Nanobody design against a Bacteroidales GNAT family N-acetyltransferase

The target is a GNAT family N-acetyltransferase from Bacteroidales. The site is a helical surface that mixes hydrophobic side chains with charged, mostly acidic ones. The binder is a nanobody of 112 residues.

Target sequence: MIRDLQEKDIPRILDIWLDSNLEAHHFISDGFWFKNLPFVETTLPQSEVYVCLFHDSIVGFIGLSDDFIEGLFVASEYRSQGIGKQLLDYVKQEHHTLKLNVYIKNMRAVDFYKRNGFHINTNFIDEQTGENNHEMIWSKRQVL

Starting nanobody: EVQLVESGGGLVQAGGSLRLSCVASGIILGDYTHAWYRQPPGNERDWVATIMASGTYYADSVKGRFTVSRDNAKNTLYLQMNSLEPEDTATYYCWDKRNRIWGQGTLVTVSS

In silico complex, binder last:
């Protein structure tokens, strides 16, 4: 089940956010994620955020600003169960285009987005971490 | 009501040591995530150290000099600060992630 973020969800969302970033981005100092954690805590309630529940537990979430996906996260114990695709398909319904940035070294995320209809638009260096990124784009297909 | 109250700050000479305390009330600290942040004068709040169920983590600038710990019998989070440097001068805050609260802070001033 997918629904809008509620204030009570925020502590669990922060757990998923931190654990996912530390695991997927070991090429970035842990300090980067810990430094940003309180900022994420304060900005999540002001963003377009949807949560996925499984057996009454939050197992993943997606956050957006306009057409830009700020993040898509699935708790490690629930990966490979289609939760990421469900969240992505949910937001695709109300958006004509979606954009995101992904670190090139996060090959599983890059492959996930390619399988879900995103393509690489451009590459750049993230100034905060010095790491190479793809900007990836998805566009809704027109019905003929 | 959940509160965090820091103490143990003060004036110390470079090379000295201080131990900061953060006493929690209204909750049990347990093995939940807690952290120390600091705000140098005129600068943004920056991360210092985190303690969580999986272990302890430190900013590079304090690694080897600072130690975060907790005493659940006293419901208190600690920051042991050794080999203090003038750039450690800041207001130090404790943070409870679960309840999304900050303490009021304790000022540490390190003189050269």
């Amino acid at each position: 089940m997918i629904r809008d973020l509620q204030e009570k969800d925020i502590p669990r969302i922060l757990d998923i956010w931190l654990d996912s970033n530390l695991e997927a981005h070991h090429f970035i100092s842990d300090g980067f994620w810990f430094k940003n954690l309180p900022f994420v805590e304060t900005t999540l309630p002001q963003s377009e955020v949807y949560v996925c529940l499984f057996h009454d537990s939050i197992v993943g979430f997606i956050g957006l600003s306009d057409d830009f996906i700020e993040g898509l996260f699935v708790a490690s114990e629930y990966r490979s169960q289609g939760i990421g695709k469900q969240l992505l398909d949910y937001v695709k319904q109300e958006h004509h285009t979606l954009k995101l940035n992904v670190y090139i070294k996060n090959m599983r995320a890059v492959d996930f987005y390619k399988r879900n209809g995103f393509h690489i638009n451009t590459n750049f260096i993230d100034e905060q971490t010095g790491e190479n990124n793809h900007e990836m784009i998805w566009s809704k297909r027109q019905v003929l | 009501e959940v509160q965090l109250v820091e103490s143990g700050g003060g004036l110390v000479q470079a090379g000295g040591s201080l131990r900061l305390s953060c006493v929690a009330s209204g909750i049990i600290l347990g093995d939940y995530t807690h952290a120390w942040y600091r705000q140098p004068p005129g600068n943004e709040r920056d991360w210092v150290a985190t303690i969580m169920a999986s272990g302890t983590y430190y900013a590079d600038s304090v690694k080897g000099r600072f130690t975060v710990s907790r005493d659940n019998a006293k419901n208190t989070l600690y920051l042991q600060m050794n080999s203090l440097e003038p750039e450690d001068t800041a207001t130090y805050y404790c943070w409870d992630k679960r309840n999304r609260i900050w303490g009021q802070g304790t000022l540490v001033t390190v003189s050269s």

All structures here are predicted, and every binding outcome is computed from them rather than measured. Numbering is sequential along each chain and follows no antibody scheme.

At the start, the nanobody's CDR2 gathers around target Phe34, its framework covers target Gly31, Phe34, Lys35 and Pro38, and its CDR3 reaches a patch that includes target Glu7, Asp15, Leu37 and Glu41. Each round makes a replacement in the parent sequence, the best design so far.

Round 1. Tyr57Ser, in CDR2, is predicted to be about binding-neutral, and the parent sequence stands. The tyrosine rests against target Phe34, and the much smaller serine still reaches it. The aromatic ring apparently adds little here.

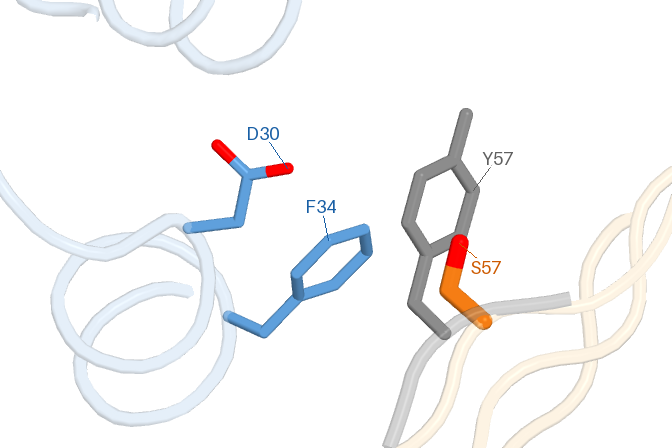
Tyr57Ser with target Asp30 and Phe34, showing the old side chain in gray, the new one in orange and target residues in blue. Only one of the repeated predictions is pictured each time, with dashes for its possible hydrogen bonds; only those that persist from model to model count as bonds in the text.

Round 2. What Met52Trp in CDR2 produces is weaker predicted binding, so it is dropped. Methionine lies against target Phe34, whereas the tryptophan variant cannot be placed reliably on the target. A large, rigid ring may fit poorly where a flexible chain sat.

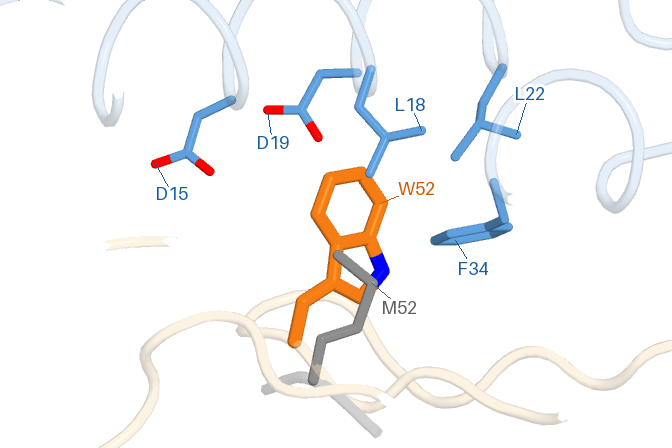
Met52Trp with target Asp15, Leu18, Asp19, Leu22 and Phe34.

Round 3. Compared with the parent sequence, the binder carrying Met52Ile shows a loss of predicted affinity and is set aside. No dependable model shows what becomes of the contact with target Phe34. Isoleucine is hydrophobic and similar in size to methionine, so its branching or shorter reach may be the problem.

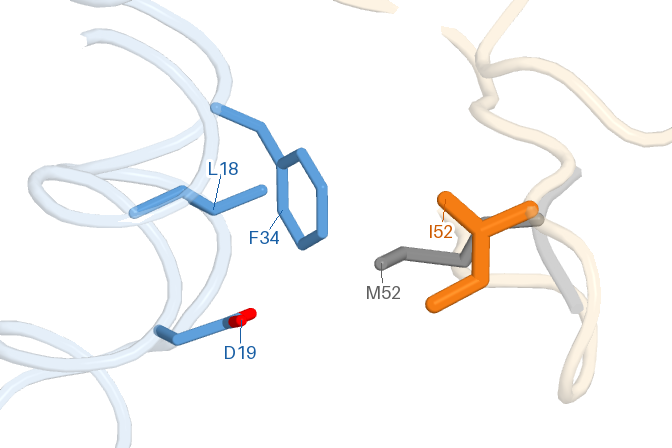
Met52Ile with target Leu18, Asp19 and Phe34.

Round 4. Arg100Gln, in CDR3, is a loss for predicted binding, and arginine stays. It forms salt bridges with target Glu7 and Glu41 and leans against Ile10 and Glu41. The variant's placement is uncertain, but glutamine is neutral, so losing the positive charge beside these glutamates is a likely cause.

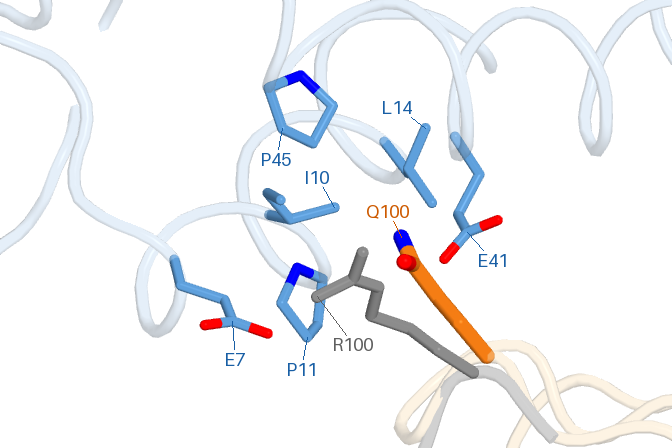
Arg100Gln, overlaid on the parent's pose, with target Glu7, Ile10, Pro11, Leu14, Glu41 and Pro45.

Round 5. Tyr57Pro produces essentially unaltered binding in the model and is not adopted. Proline keeps the contact with target Phe34. In the nanobody framework, Glu44 now lies against target Lys35 and takes over the salt bridge from Asp46, so that lysine still has an acidic partner.

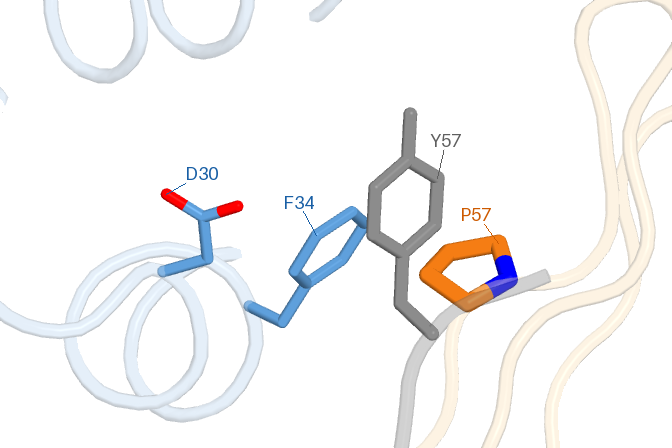
Tyr57Pro with target Asp30 and Phe34.

Round 6. Against the parent sequence, the binder carrying Met52Arg shows a gain in predicted affinity and becomes the new parent. Where methionine touched target Phe34, arginine runs along target Leu18 and forms a salt bridge with Asp19. Binder Lys97 also gains a hydrogen bond to the backbone of target Pro11. A long chain with a positive tip seems well matched to a leucine beside an aspartate.

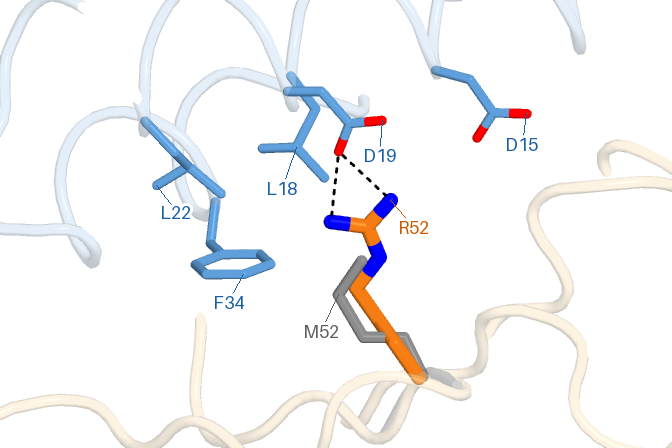
Met52Arg with target Asp15, Leu18, Asp19, Leu22 and Phe34.

Round 7. Thr50Trp, in CDR2, is a large loss for predicted binding and is discarded. Threonine sits against target Phe34, and with tryptophan the complex has no trustworthy arrangement. There is probably too little room beside the phenylalanine for such a bulky ring.

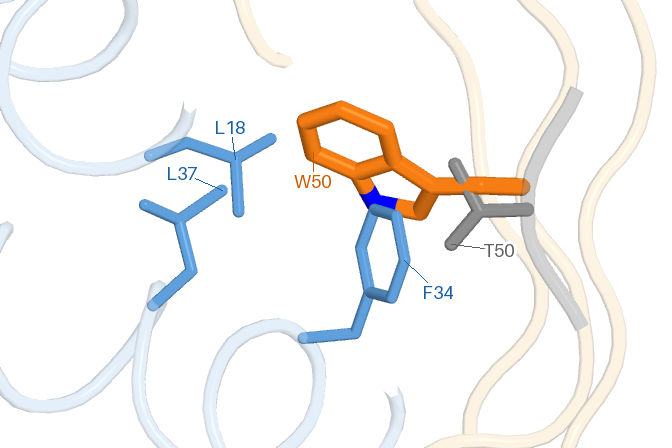
Thr50Trp with target Leu18, Phe34 and Leu37.

Round 8. What Arg52Ser produces is much weaker computed binding, so arginine is kept. The variant's position on the target is unresolved. Short, uncharged serine presumably replaces neither the contact with target Leu18 nor the salt bridge to Asp19.

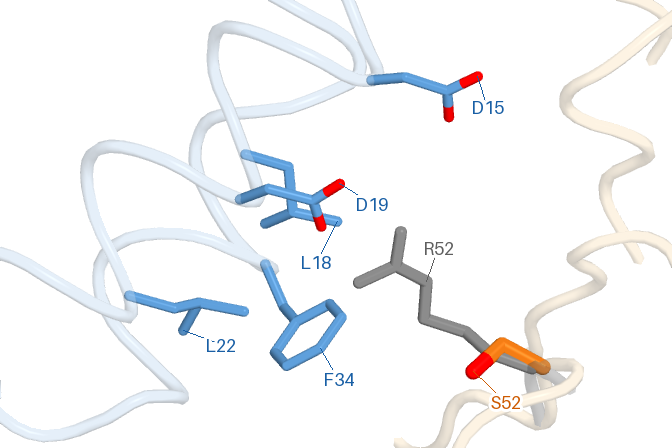
Arg52Ser, overlaid on the parent's pose, with target Asp15, Leu18, Asp19, Leu22 and Phe34.

Round 9. Relative to the parent sequence, the binder carrying Arg52His shows a large loss of predicted affinity and is dropped. Again no reliable complex emerges. Histidine is shorter than arginine and mostly uncharged at neutral pH, which likely makes it a poor partner for target Asp19.

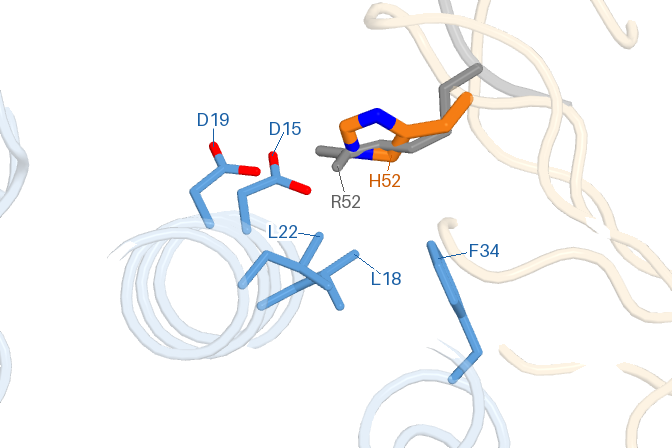
Arg52His with target Asp15, Leu18, Asp19, Leu22 and Phe34.

Round 10. Ala53Pro, in CDR2, is a gain for predicted binding and joins Arg52 in the parent sequence. Neither alanine nor proline touches the target consistently, so contacts do not explain the result. Proline restricts the backbone and might steady the loop next to Arg52, though this is conjecture.

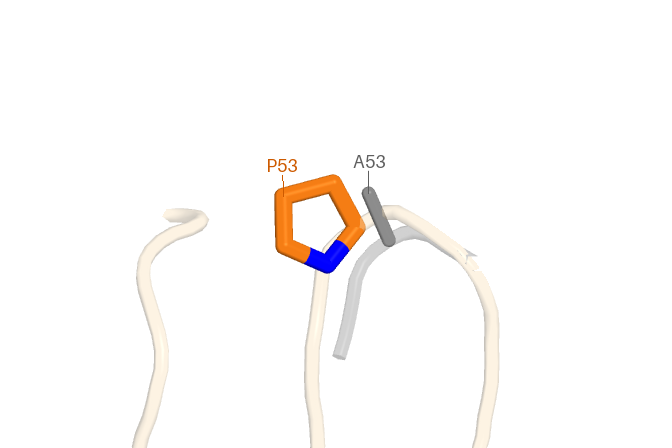
Ala53Pro, with no target residue close enough to draw.

Round 11. Ile28Thr, in CDR1, produces about the same computed binding and is not carried forward. Neither side chain has a lasting contact with the target. A salt bridge appears between binder Glu44 and target Lys35, without evident benefit.

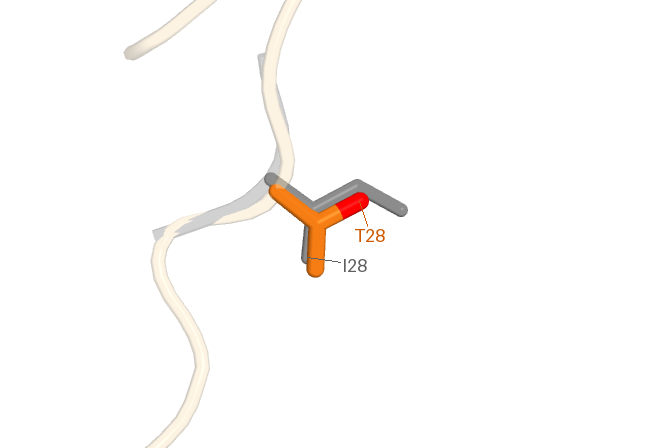
Ile28Thr, with no target residue near enough to show.

Round 12. In comparison to the parent sequence, the binder carrying Lys97Arg in CDR3 shows a large loss of predicted affinity, and lysine stays. Both residues form a salt bridge with target Asp15 and a hydrogen bond to the Pro11 backbone. Arginine, however, lies against target Leu37 instead of Leu14, and binder Trp95 loses contact with target Glu41. Since the charge is conserved, the broader tip of arginine probably disturbs the local fit.

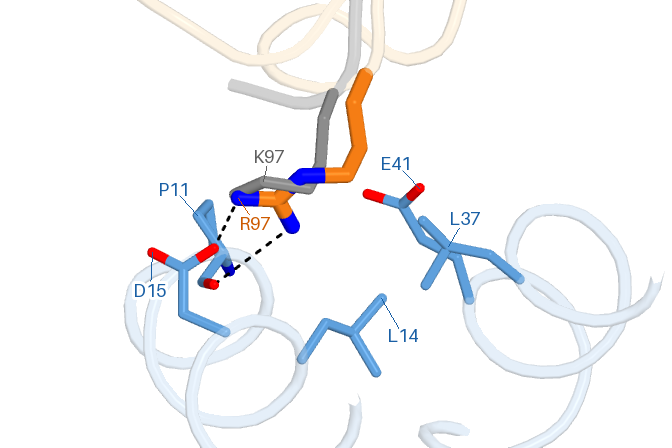
Lys97Arg with target Pro11, Leu14, Asp15, Leu37 and Glu41.

Round 13. Arg98Asp, in CDR3, is a large gain for predicted binding and enters the parent sequence. Arginine only grazes target Pro11, while aspartate sits near target Asp15, where like charges should repel. These contacts do not account for the gain. One possibility is that an acid between binder Lys97 and Arg100 eases repulsion within the loop.

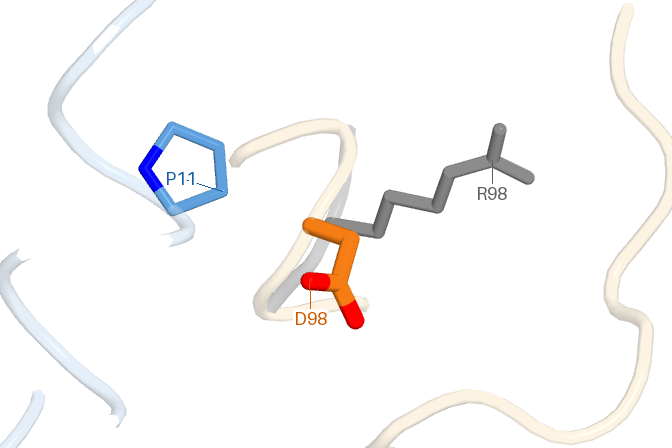
Arg98Asp with target Pro11.

Round 14. What Tyr57Leu produces is nearly unaltered predicted binding, and tyrosine remains. Leucine also meets target Phe34. Binder Tyr37 gains packing against that phenylalanine while binder Arg52 loses touch with target Leu18, changes that may offset each other.

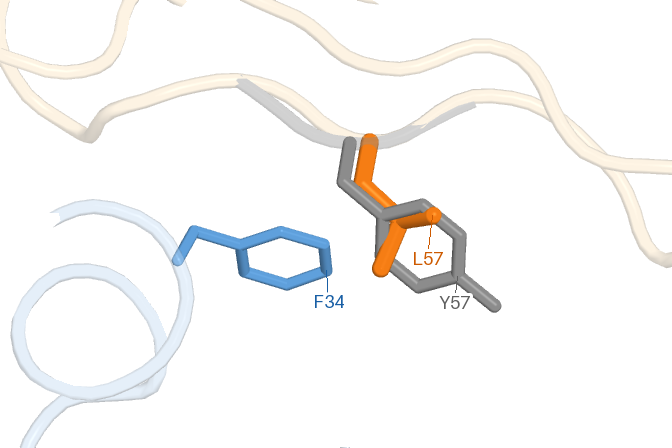
Tyr57Leu with target Phe34.

Round 15. Compared with the parent sequence, the binder carrying Tyr58Glu in CDR2 shows no real change in predicted affinity and is not kept. Neither residue engages the target steadily, which may be why trading a ring for a negative charge matters so little.

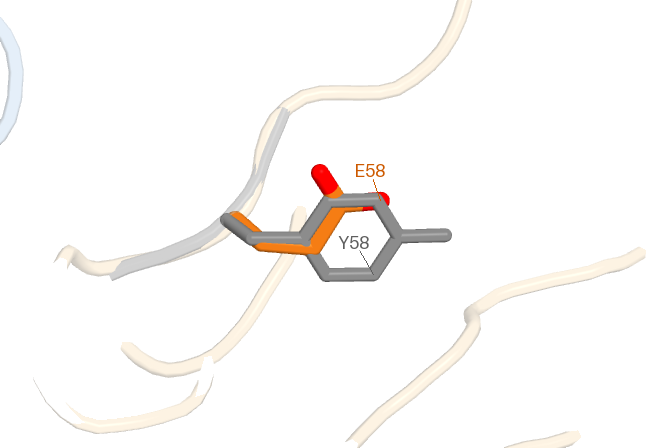
Tyr58Glu, with no target residue close enough to draw.

Round 16. Lys97Ala is a loss for predicted binding, so the parent sequence stands. Alanine gives up the lysine's interactions with target Pro11, Leu14 and Asp15 and merely brushes Glu41. Binder Arg100 also loses its salt bridge to that glutamate. Binder Trp95 gains a hydrogen bond to it, and binder Asp98 is no longer close to target Asp15, but these changes apparently do not compensate.

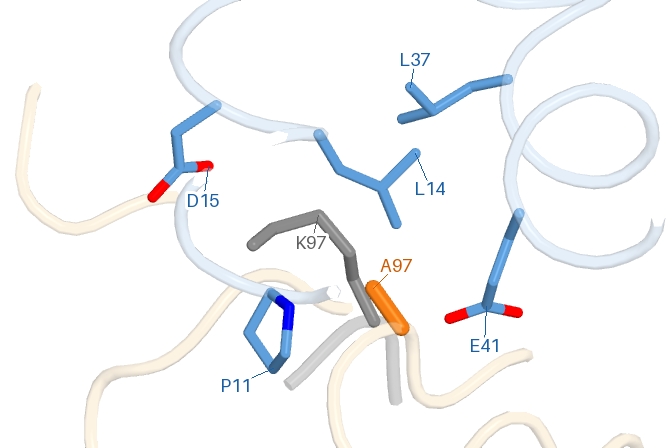
Lys97Ala with target Pro11, Leu14, Asp15, Leu37 and Glu41.

The best design overall carries Met52Arg, Ala53Pro and Arg98Asp. It is predicted to bind far better than the starting nanobody, and its interface is modelled with confidence.

Final nanobody: EVQLVESGGGLVQAGGSLRLSCVASGIILGDYTHAWYRQPPGNERDWVATIRPSGTYYADSVKGRFTVSRDNAKNTLYLQMNSLEPEDTATYYCWDKDNRIWGQGTLVTVSS

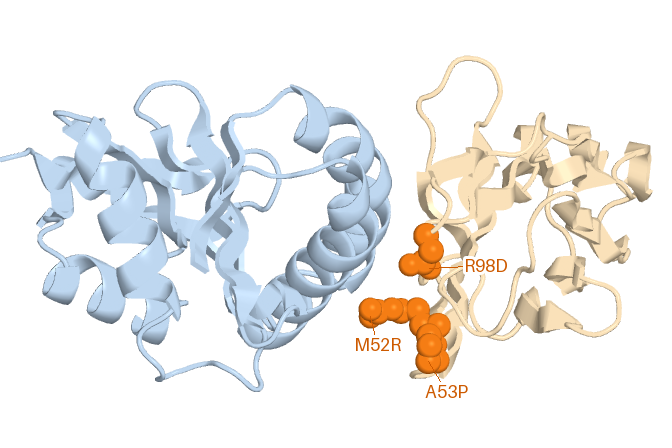
The whole final complex, with the target in pale blue, the binder in pale orange and the side chains that differ from the start as orange spheres.

Against this target, the predictions favor long, positive side chains that reach an acid while lying along a hydrophobic neighbor. Binder Arg52 pairs with target Asp15 and Asp19 beside Leu18, binder Lys97 with target Asp15 beside Leu14, and binder Arg100 with target Glu7 and Glu41 beside Ile10. Shape appears to matter along with charge, since arginine cannot stand in for Lys97.

The rest of the modelled interface centers on target Phe34, Leu37 and Pro38, covered by binder residues including Tyr37, Trp47, Trp95 and Trp102, none of which is tested by replacement. Next to target Phe34, the predictions prefer compact threonine to tryptophan at binder position 50, while position 57 accepts tyrosine, serine, proline or leucine. They also favor Pro53 and Asp98 in the binder's loops, for reasons the contacts leave open. The changes they argue against are bulk at position 50, shorter uncharged residues in place of Arg52, Lys97 or Arg100, and arginine at 97 or 98.